Editing a minibinder against SlyA

The target is the transcriptional regulator SlyA from a Burkholderiales bacterium, or possibly one domain of it. Its site is mostly helical, with a short loop, and mixes charged, polar and aromatic side chains.

Target sequence: MRLTGVWLAYKLFDMFKLQDSVGYLVNRVASRMKWALETELAAYGLTAPQWAVLATLAERVDLTATEIRQSVPIDKPTLSGVLQRLHTKKLIARQPDPSDGRATRLRLTPKAQELMAELPSFAMAVNKRALRGMSAEEAERLRQILRGMLANLD

Starting binder, 91 residues: SSKFMTKEEYKSLASFFEKHMGDDMAYEDFMFKLLDAVQDKDEKEFDKVVKDFEKEAGKMKDPSEEEKEKQEAFRELIEKQREILQRILAQ

Predicted structure:
């Protein structure tokens, strides 16, 4: 009979709490990091999606929209709008793909290259702030866990 | 005096959003679309996002009291962002 009382206590402790779920925690961290990044980007007239595209082009020169989407978790209609805004801001240039005349390749303008020399430190600062108090080993373990979760959800 | 949304404005909107909408992904998607339109000074896109929000909210036939409160808080947040957009456009 004593085990019945303990079993009821375990049942109450086993109740799912939304705020303790992995999904909730991942979403909250992602939202807080996005808000922090956009706060830092505000003075430069950039949004987080715009920065993500520019950062991708800074690392890998002359990409198509399809190749950009391999690095940036962004849907196709949203990316199209982001690219148009970046073009209007003179931060990217379009050119025909010499290997596929129907495709357009995208590259940073000199203005954008100069801007990106200043901006990568904001993204690093947001990540450093989120990881504050973790050892290098803990941070690497966290990255491995997150990659495993992404692979499980394929 | 700034021709962009300030850090203080972003922080104020973030705090209001978290308090009233929490981690609601549908509201967050609309919120970032509005913020992007404000920062890009795109009044047409801002108005389009507001219209899209009201259309989606109108599909809800019998919202809970909690959902009604979220919708009304989000409309207040829209007006705060519209004021910022008008400030930026006046530059």
């Amino acid at each position: 009979m004593r085990l019945t009382g303990v079993w009821l206590a375990y049942k109450l402790f086993d109740m799912f709490k939304l705020q303790d779920s992995v999904g909730y925690l991942v979403n909250r961290v992602a939202s807080r990091m996005k808000w922090a990044l956009e706060t830092e980007l505000a003075a430069y007239g950039l949004t987080a999606p715009q920065w993500a595209v520019l950062a991708t082009l800074a690392e890998r020169v002359d990409l198509t929209a399809t190749e950009i989407r391999q690095s940036v978790p962004i849907d196709k209609p949203t990316l199209s709008g982001v690219l148009q805004r970046l073009h209007t801001k003179k931060l990217i240039a379009r050119q025909p793909d010499p290997s596929d005349g129907r495709a357009t390749r995208l590259r940073l303008t000199p203005k954008a290259q100069e801007l990106m020399a200043e901006l990568p430190s904001f993204a690093m600062a947001v990540n450093k702030r989120a990881l504050r108090g973790m050892s290098a080993e803990e941070a690497e373990r966290l990255r491995q866990i997150l990659r495993g979760m992404l692979a499980n959800l394929d | 005096s700034s021709k962009f949304m300030t850090k203080e404005e972003y922080k104020s909107l973030a705090s209001f959003f978290e308090k009233h909408m929490g981690d609601d992904m549908a509201y967050e998607d609309f919120m970032f679309k509005l913020l992007d339109a404000v920062q890009d000074k795109d009044e047409k896109e801002f108005d389009k996002v507001v219209k899209d929000f009201e259309k989606e909210a109108g599909k809800m036939k019998d919202p809970s009291e909690e959902e009604k409160e979220k919708q009304e808080a989000f409309r207040e947040l829209i007006e705060k962002q519209r004021e910022i957009l008008q400030r930026i456009l006046a530059q």

All structures and changes in binding described here come from computation, not experiment. Edits are always in the binder, and each mutant is made from and compared with the best design so far.

1. What does E18→D/D23→N/D36→E/D42→N do to the starting design? Prediction: The modelled interaction gets much weaker, with no reliable pose. Beforehand, binder E18 forms salt bridges with target R28 and R32, and binder D42 with target R85. Shortening the first and neutralizing the second may cost these pairings, though the edits to D23, against target Y24 and R28, and D36, near target E38, could also matter.

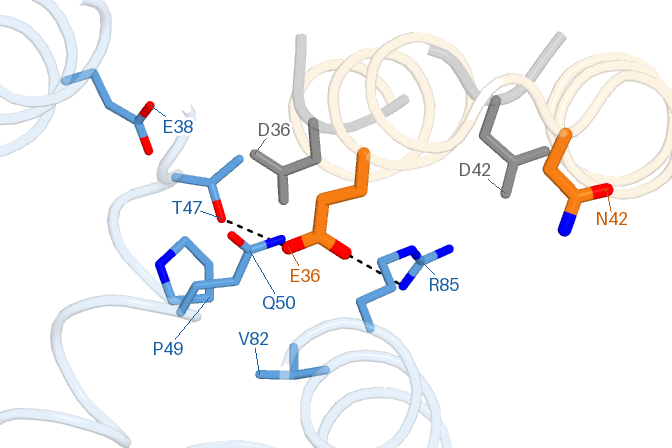
D36→E and D42→N near target E38, T47 and R85, with old side chains gray, new ones orange and target residues blue. Dashes in these pictures mark polar contacts in a single prediction; the text counts only contacts that most of the models share.

2. How does K7→Y/Y10→H/E28→Q fare? Prediction: This mutant has a far weaker modelled interaction and no dependable placement. Tyrosine cannot keep the salt bridge from binder K7 to target E40, and histidine puts a more polar ring against target W35, E38, T39 and A42. Glutamine could in principle preserve E28's hydrogen bond to target S31.

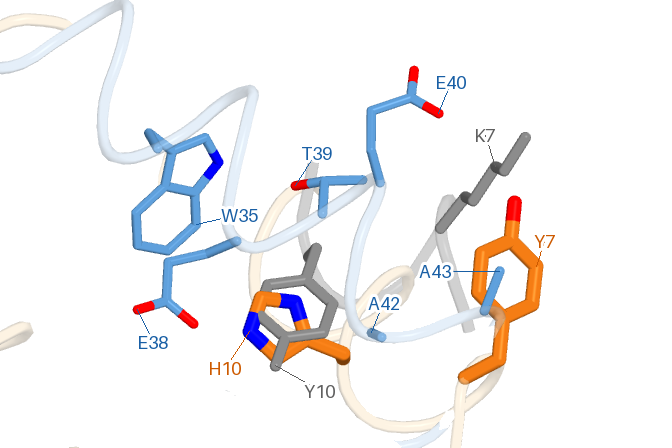
Y10→H and K7→Y beside target W35, T39 and E40.

3. What follows from F4→A/D36→E/D40→Y? Prediction: The modelled interaction weakens sharply, leaving the pose uncertain. Binder D40 normally hydrogen-bonds to target Q50 and pairs with R85 and K89, so tyrosine removes a well-placed charge. Alanine also strips away the ring resting on target A43, Y44 and G45. Either loss could contribute.

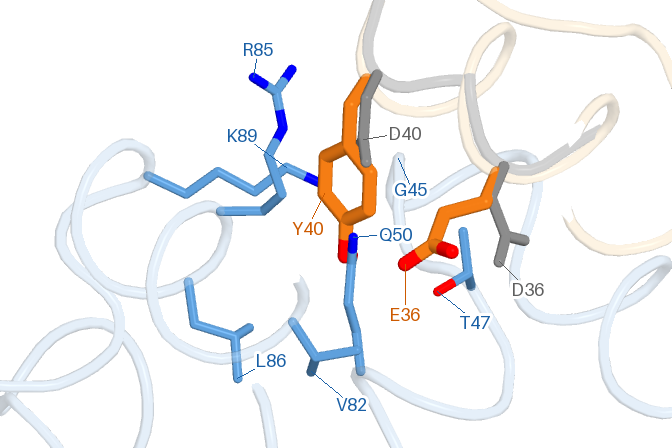
D40→Y and D36→E, overlaid on the earlier pose, near target T47, Q50, R85 and K89.

4. What happens with F4→Y/M5→I/A14→K? Prediction: The modelled interaction gets stronger, and this mutant becomes the best design so far. Binder Y4 still lies against target Y44 and G45, while I5 only grazes the target. K14 keeps alanine's contact with target W35, despite a like charge nearby at target R129. The pose shifts: binder D23 gains salt bridges to target R28 and R32, and E18 loses its bridge to R32. The benefit cannot be assigned to one edit.

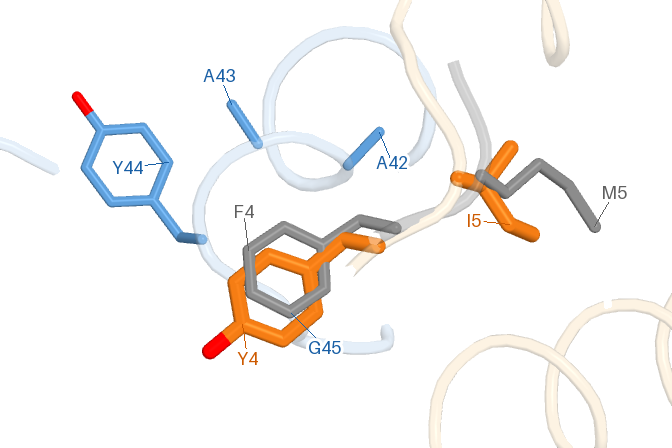
F4→Y and M5→I beside target A42, A43, Y44 and G45.

5. How does Y4→F/Y10→F/D23→E/F32→Q compare? Prediction: A much weaker modelled interaction results, without a trustworthy pose. Binder F32 had covered target K34 and W35, and polar glutamine is plausibly a poor substitute for that ring. The mutant also drops two hydroxyls and lengthens D23, which pairs with target R28 and R32.

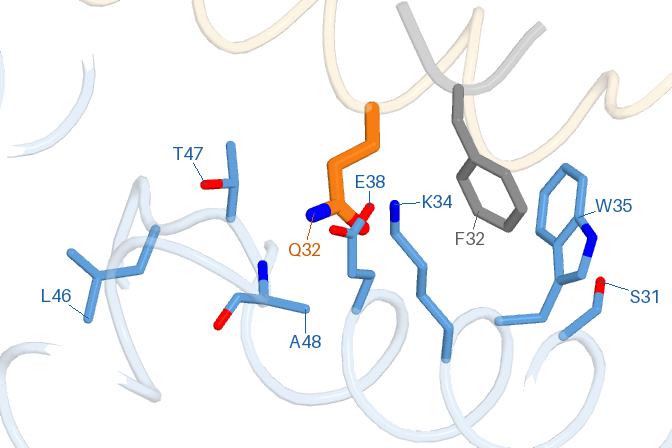
F32→Q, overlaid on the earlier pose, near target K34, W35 and E38.

6. What does D36→N do alone? Prediction: The modelled interaction gets weaker. Asparagine keeps the contact with target T47 and removes a negative charge near target E38, which would ordinarily seem helpful. Elsewhere, binder M25 newly touches target Y10, and binder A26 touches target W7 and Y10. These contacts do not explain the decline.

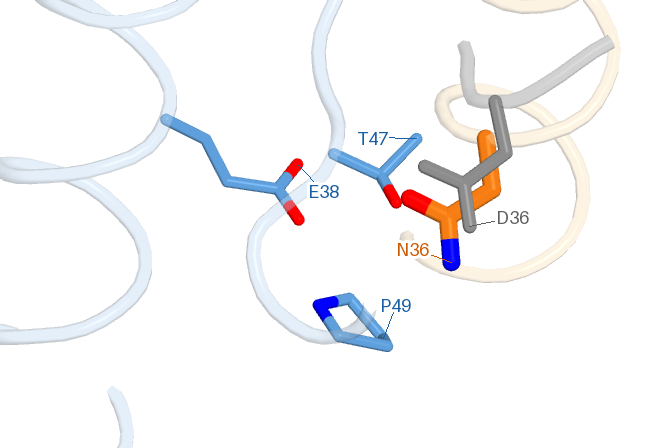
D36→N beside target E38, T47 and P49.

7. What is the effect of Y10→E/K14→E/D36→S? Prediction: The modelled interaction becomes far weaker, and no clear pose emerges. Binder Y10 had rested on target E38, T39 and A42, and K14 on target W35. Two new carboxylates near target E38 may bring repulsion that outweighs removing the one at binder position 36.

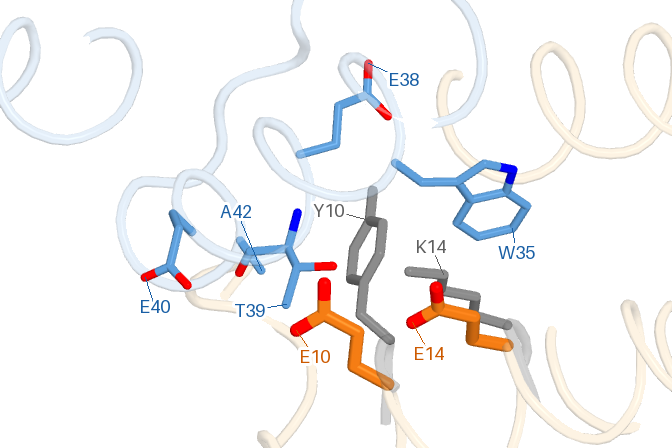
K14→E and Y10→E, overlaid on the earlier pose, near target W35, E38 and T39.

8. And Y10→D/D36→H/Q39→E? Prediction: Here the modelled interaction weakens greatly, with the binder's position unresolved. Aspartate replaces a ring with a negative charge beside target E38. Glutamate also lacks the amide with which binder Q39 donates a hydrogen bond to the backbone of target A42. Both are plausible costs, and histidine's part is unknown.

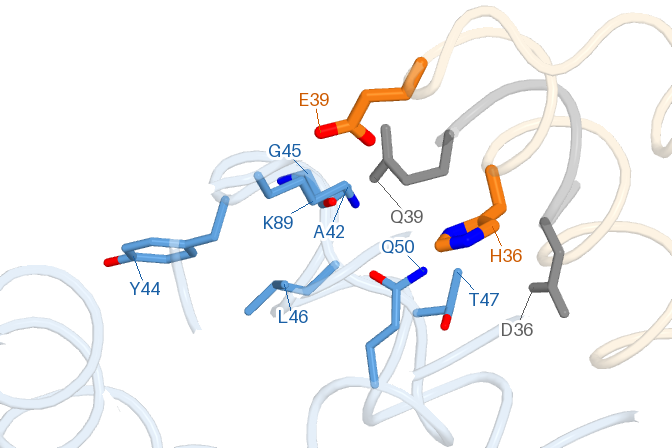
Q39→E and D36→H, overlaid on the earlier pose, near target A42, G45, L46 and T47.

9. What does Y10→I do alone? Prediction: The modelled interaction strengthens, making this the best design so far. Where tyrosine touched target E38, T39 and A42, isoleucine sits against target W35 and T39. A compact, branched hydrophobic group probably fits better beside the tryptophan. Binder L35 gains contact with target E38 and K14 no longer lies near target R129, although binder K11 loses target T39 and D23 loses its bridge to R32.

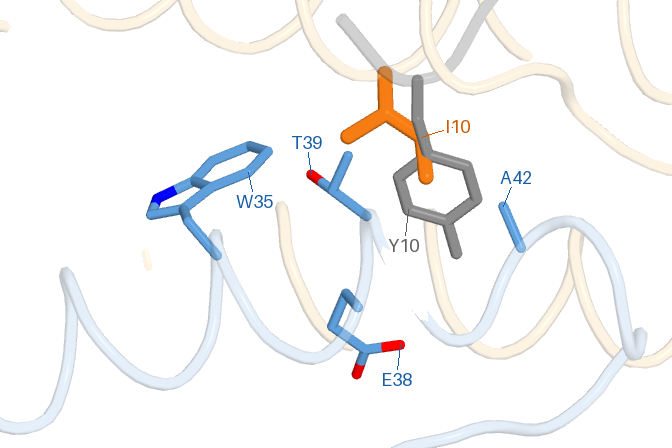
Y10→I among target W35, E38, T39 and A42.

10. How does K14→R/E28→D/D36→E/M60→A turn out? Prediction: The modelled interaction is much weaker, and the pose is unreliable. Binder E28 had reached target R28, S31 and W35, while K14 lay on W35 and M60 had no lasting contact. Glutamate at position 36 may push negative charge closer to target E38, but no edit is isolated.

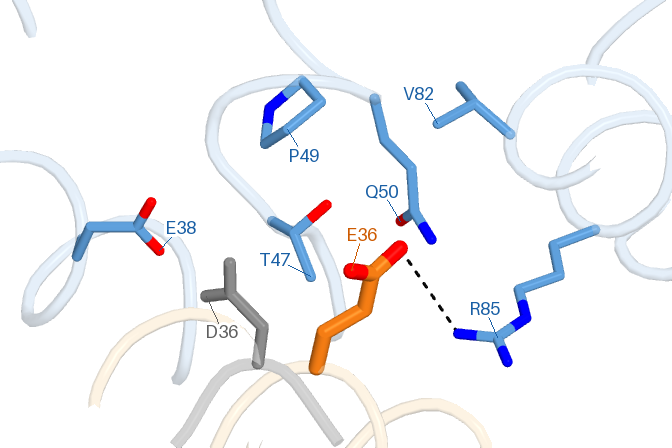
D36→E near target E38, T47 and P49.

11. What comes of K14→R/E28→K/L35→M/Q39→N? Prediction: No credible pose forms, and the modelled interaction gets far weaker. Lysine at binder position 28 turns a salt bridge with target R28 into a likely repulsion. Binder L35 and Q39, which at this stage both contact target E38, change shape too, as does K14 against target W35.

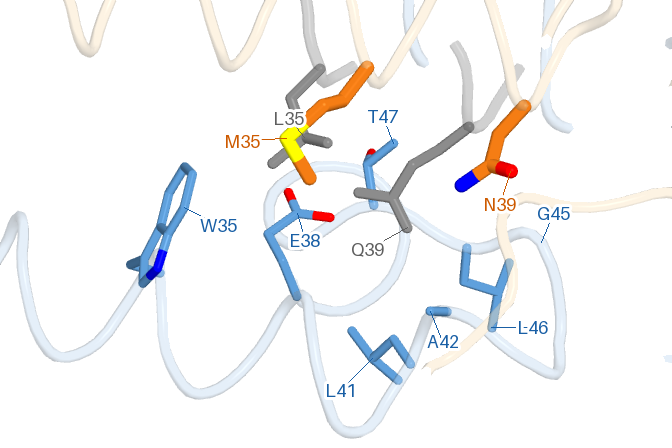
Q39→N and L35→M near target W35, E38 and A42.

12. Where does I5→F/K7→T/K14→L/M60→I lead? Prediction: It gives a greatly weakened modelled interaction with no settled pose. Threonine gives up binder K7's salt bridge to target E40, and leucine alters the contact with target W35. I5 and M60 have little or no target contact, so any effect of their edits is hard to read.

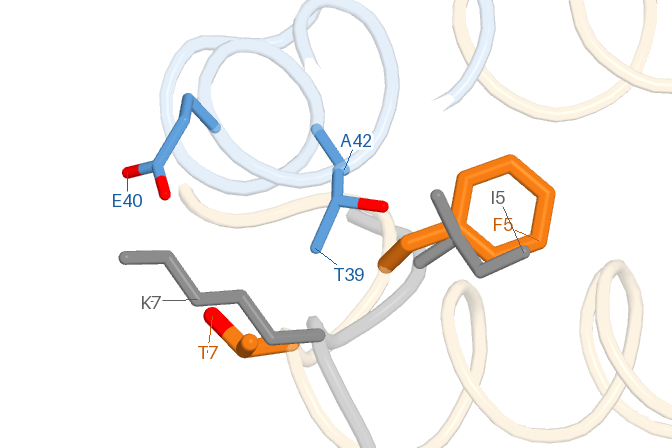
K7→T and I5→F near target T39, E40 and A42.

13. What happens with E28→D/D36→N/D62→N/Q81→M? Prediction: The modelled interaction grows stronger, and this mutant takes over as the best design so far. Binder D28 keeps the hydrogen bond to target S31 but lets go of R28 and W35. N36 now hydrogen-bonds to target E38, replacing a like-charge pairing, and touches T47 and P49. Binder F17 gains target W35, F32 gains E38, and Q39 regains the A42 backbone. N62 and M81 make no stable target contact. Since D36→N alone weakened the earlier model, any benefit from it seems to depend on other edits.

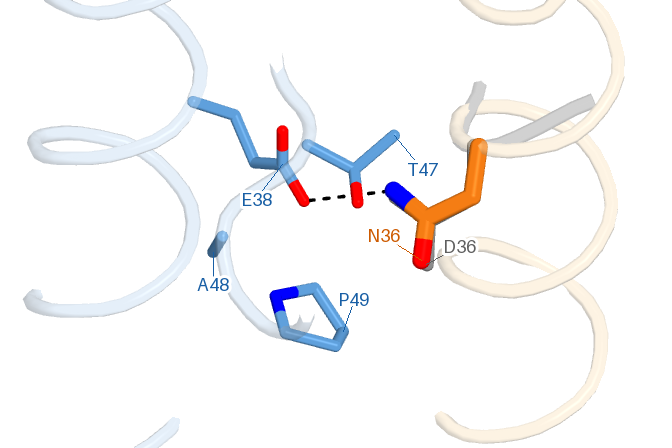
D36→N beside target E38, T47, A48 and P49.

14. What does T6→S do? Prediction: The modelled interaction stays about the same, and the edit is not kept. Binder T6 only brushes target A42 and serine makes no lasting contact, suggesting that the lost methyl group matters little.

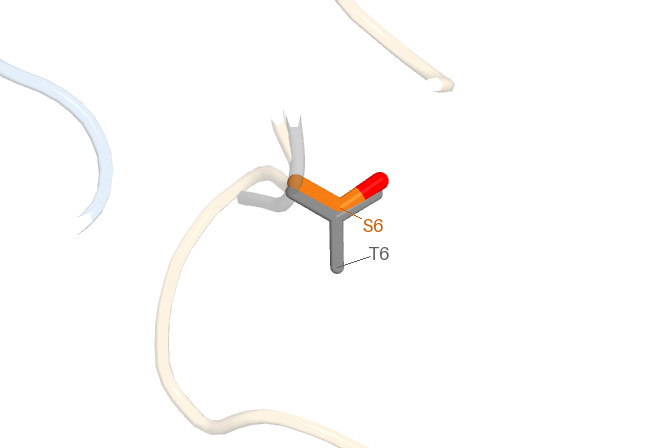
T6→S, with no target residue close enough to draw.

15. How does Y4→W/E18→P/D23→E/F32→I fare? Prediction: The modelled interaction falls off steeply, without a convincing pose. Proline removes binder E18's salt bridge to target R32 and may distort the first helix. Isoleucine replaces the ring covering target K34, W35 and E38. The edits also enlarge Y4 and lengthen D23, which bonds to target Y24 and R28, so the cause is unresolved.

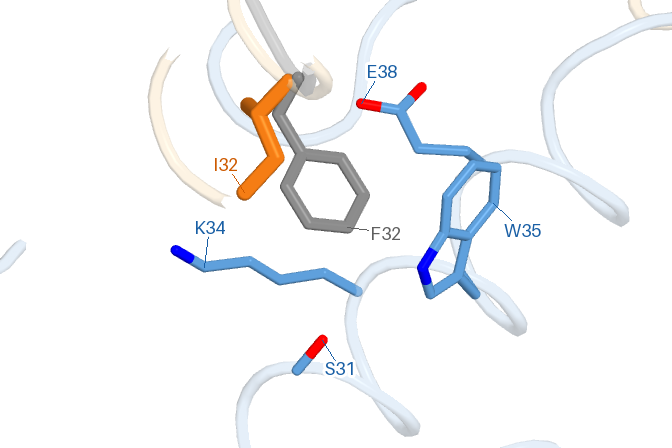
F32→I, overlaid on the earlier pose, near target K34, W35 and E38.

The best design overall is mutant 13, carrying F4→Y/M5→I/Y10→I/A14→K/E28→D/D36→N/D62→N/Q81→M. Its modelled interaction is far stronger than the starting design's, and its interface is confidently predicted.

Final sequence: SSKYITKEEIKSLKSFFEKHMGDDMAYDDFMFKLLNAVQDKDEKEFDKVVKDFEKEAGKMKNPSEEEKEKQEAFRELIEKMREILQRILAQ

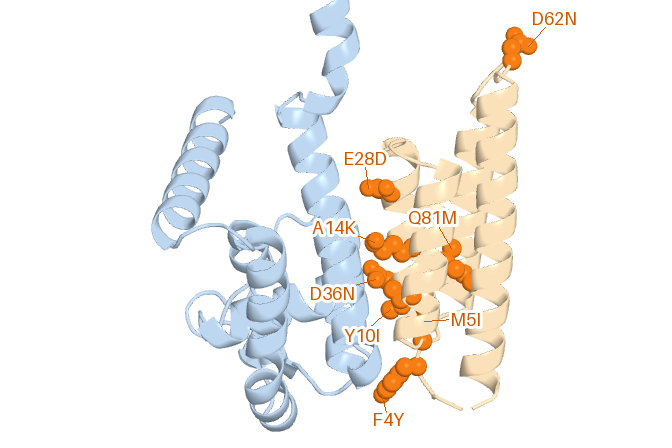
The final complex, with the target pale blue, the binder pale orange and side chains that differ from the start as orange spheres.

The predictions favor a largely hydrophobic cradle around target W35, built from binder I10, L13, F17, M31, F32 and L35, with K14 alongside. Isoleucine at position 10 is the only gain traced to a single edit. They also favor keeping complementary charges around this core: binder K7 for target E40, E18 for R32, D23 for R28, D40 for R85 and K89, and D42 for R85. Along the target's loop, the final model places an aromatic ring at binder position 4 and amides at 36 and 39, though N36 appears useful only in context. Binder D28 supplies a hydrogen bond to target S31.

The predictions argue against adding negative charge near target E38, putting positive charge opposite target R28, removing the salt bridges to target E40 and R85, or replacing the ring of binder F32. These cautions are tentative, because each comes from mutants with several edits.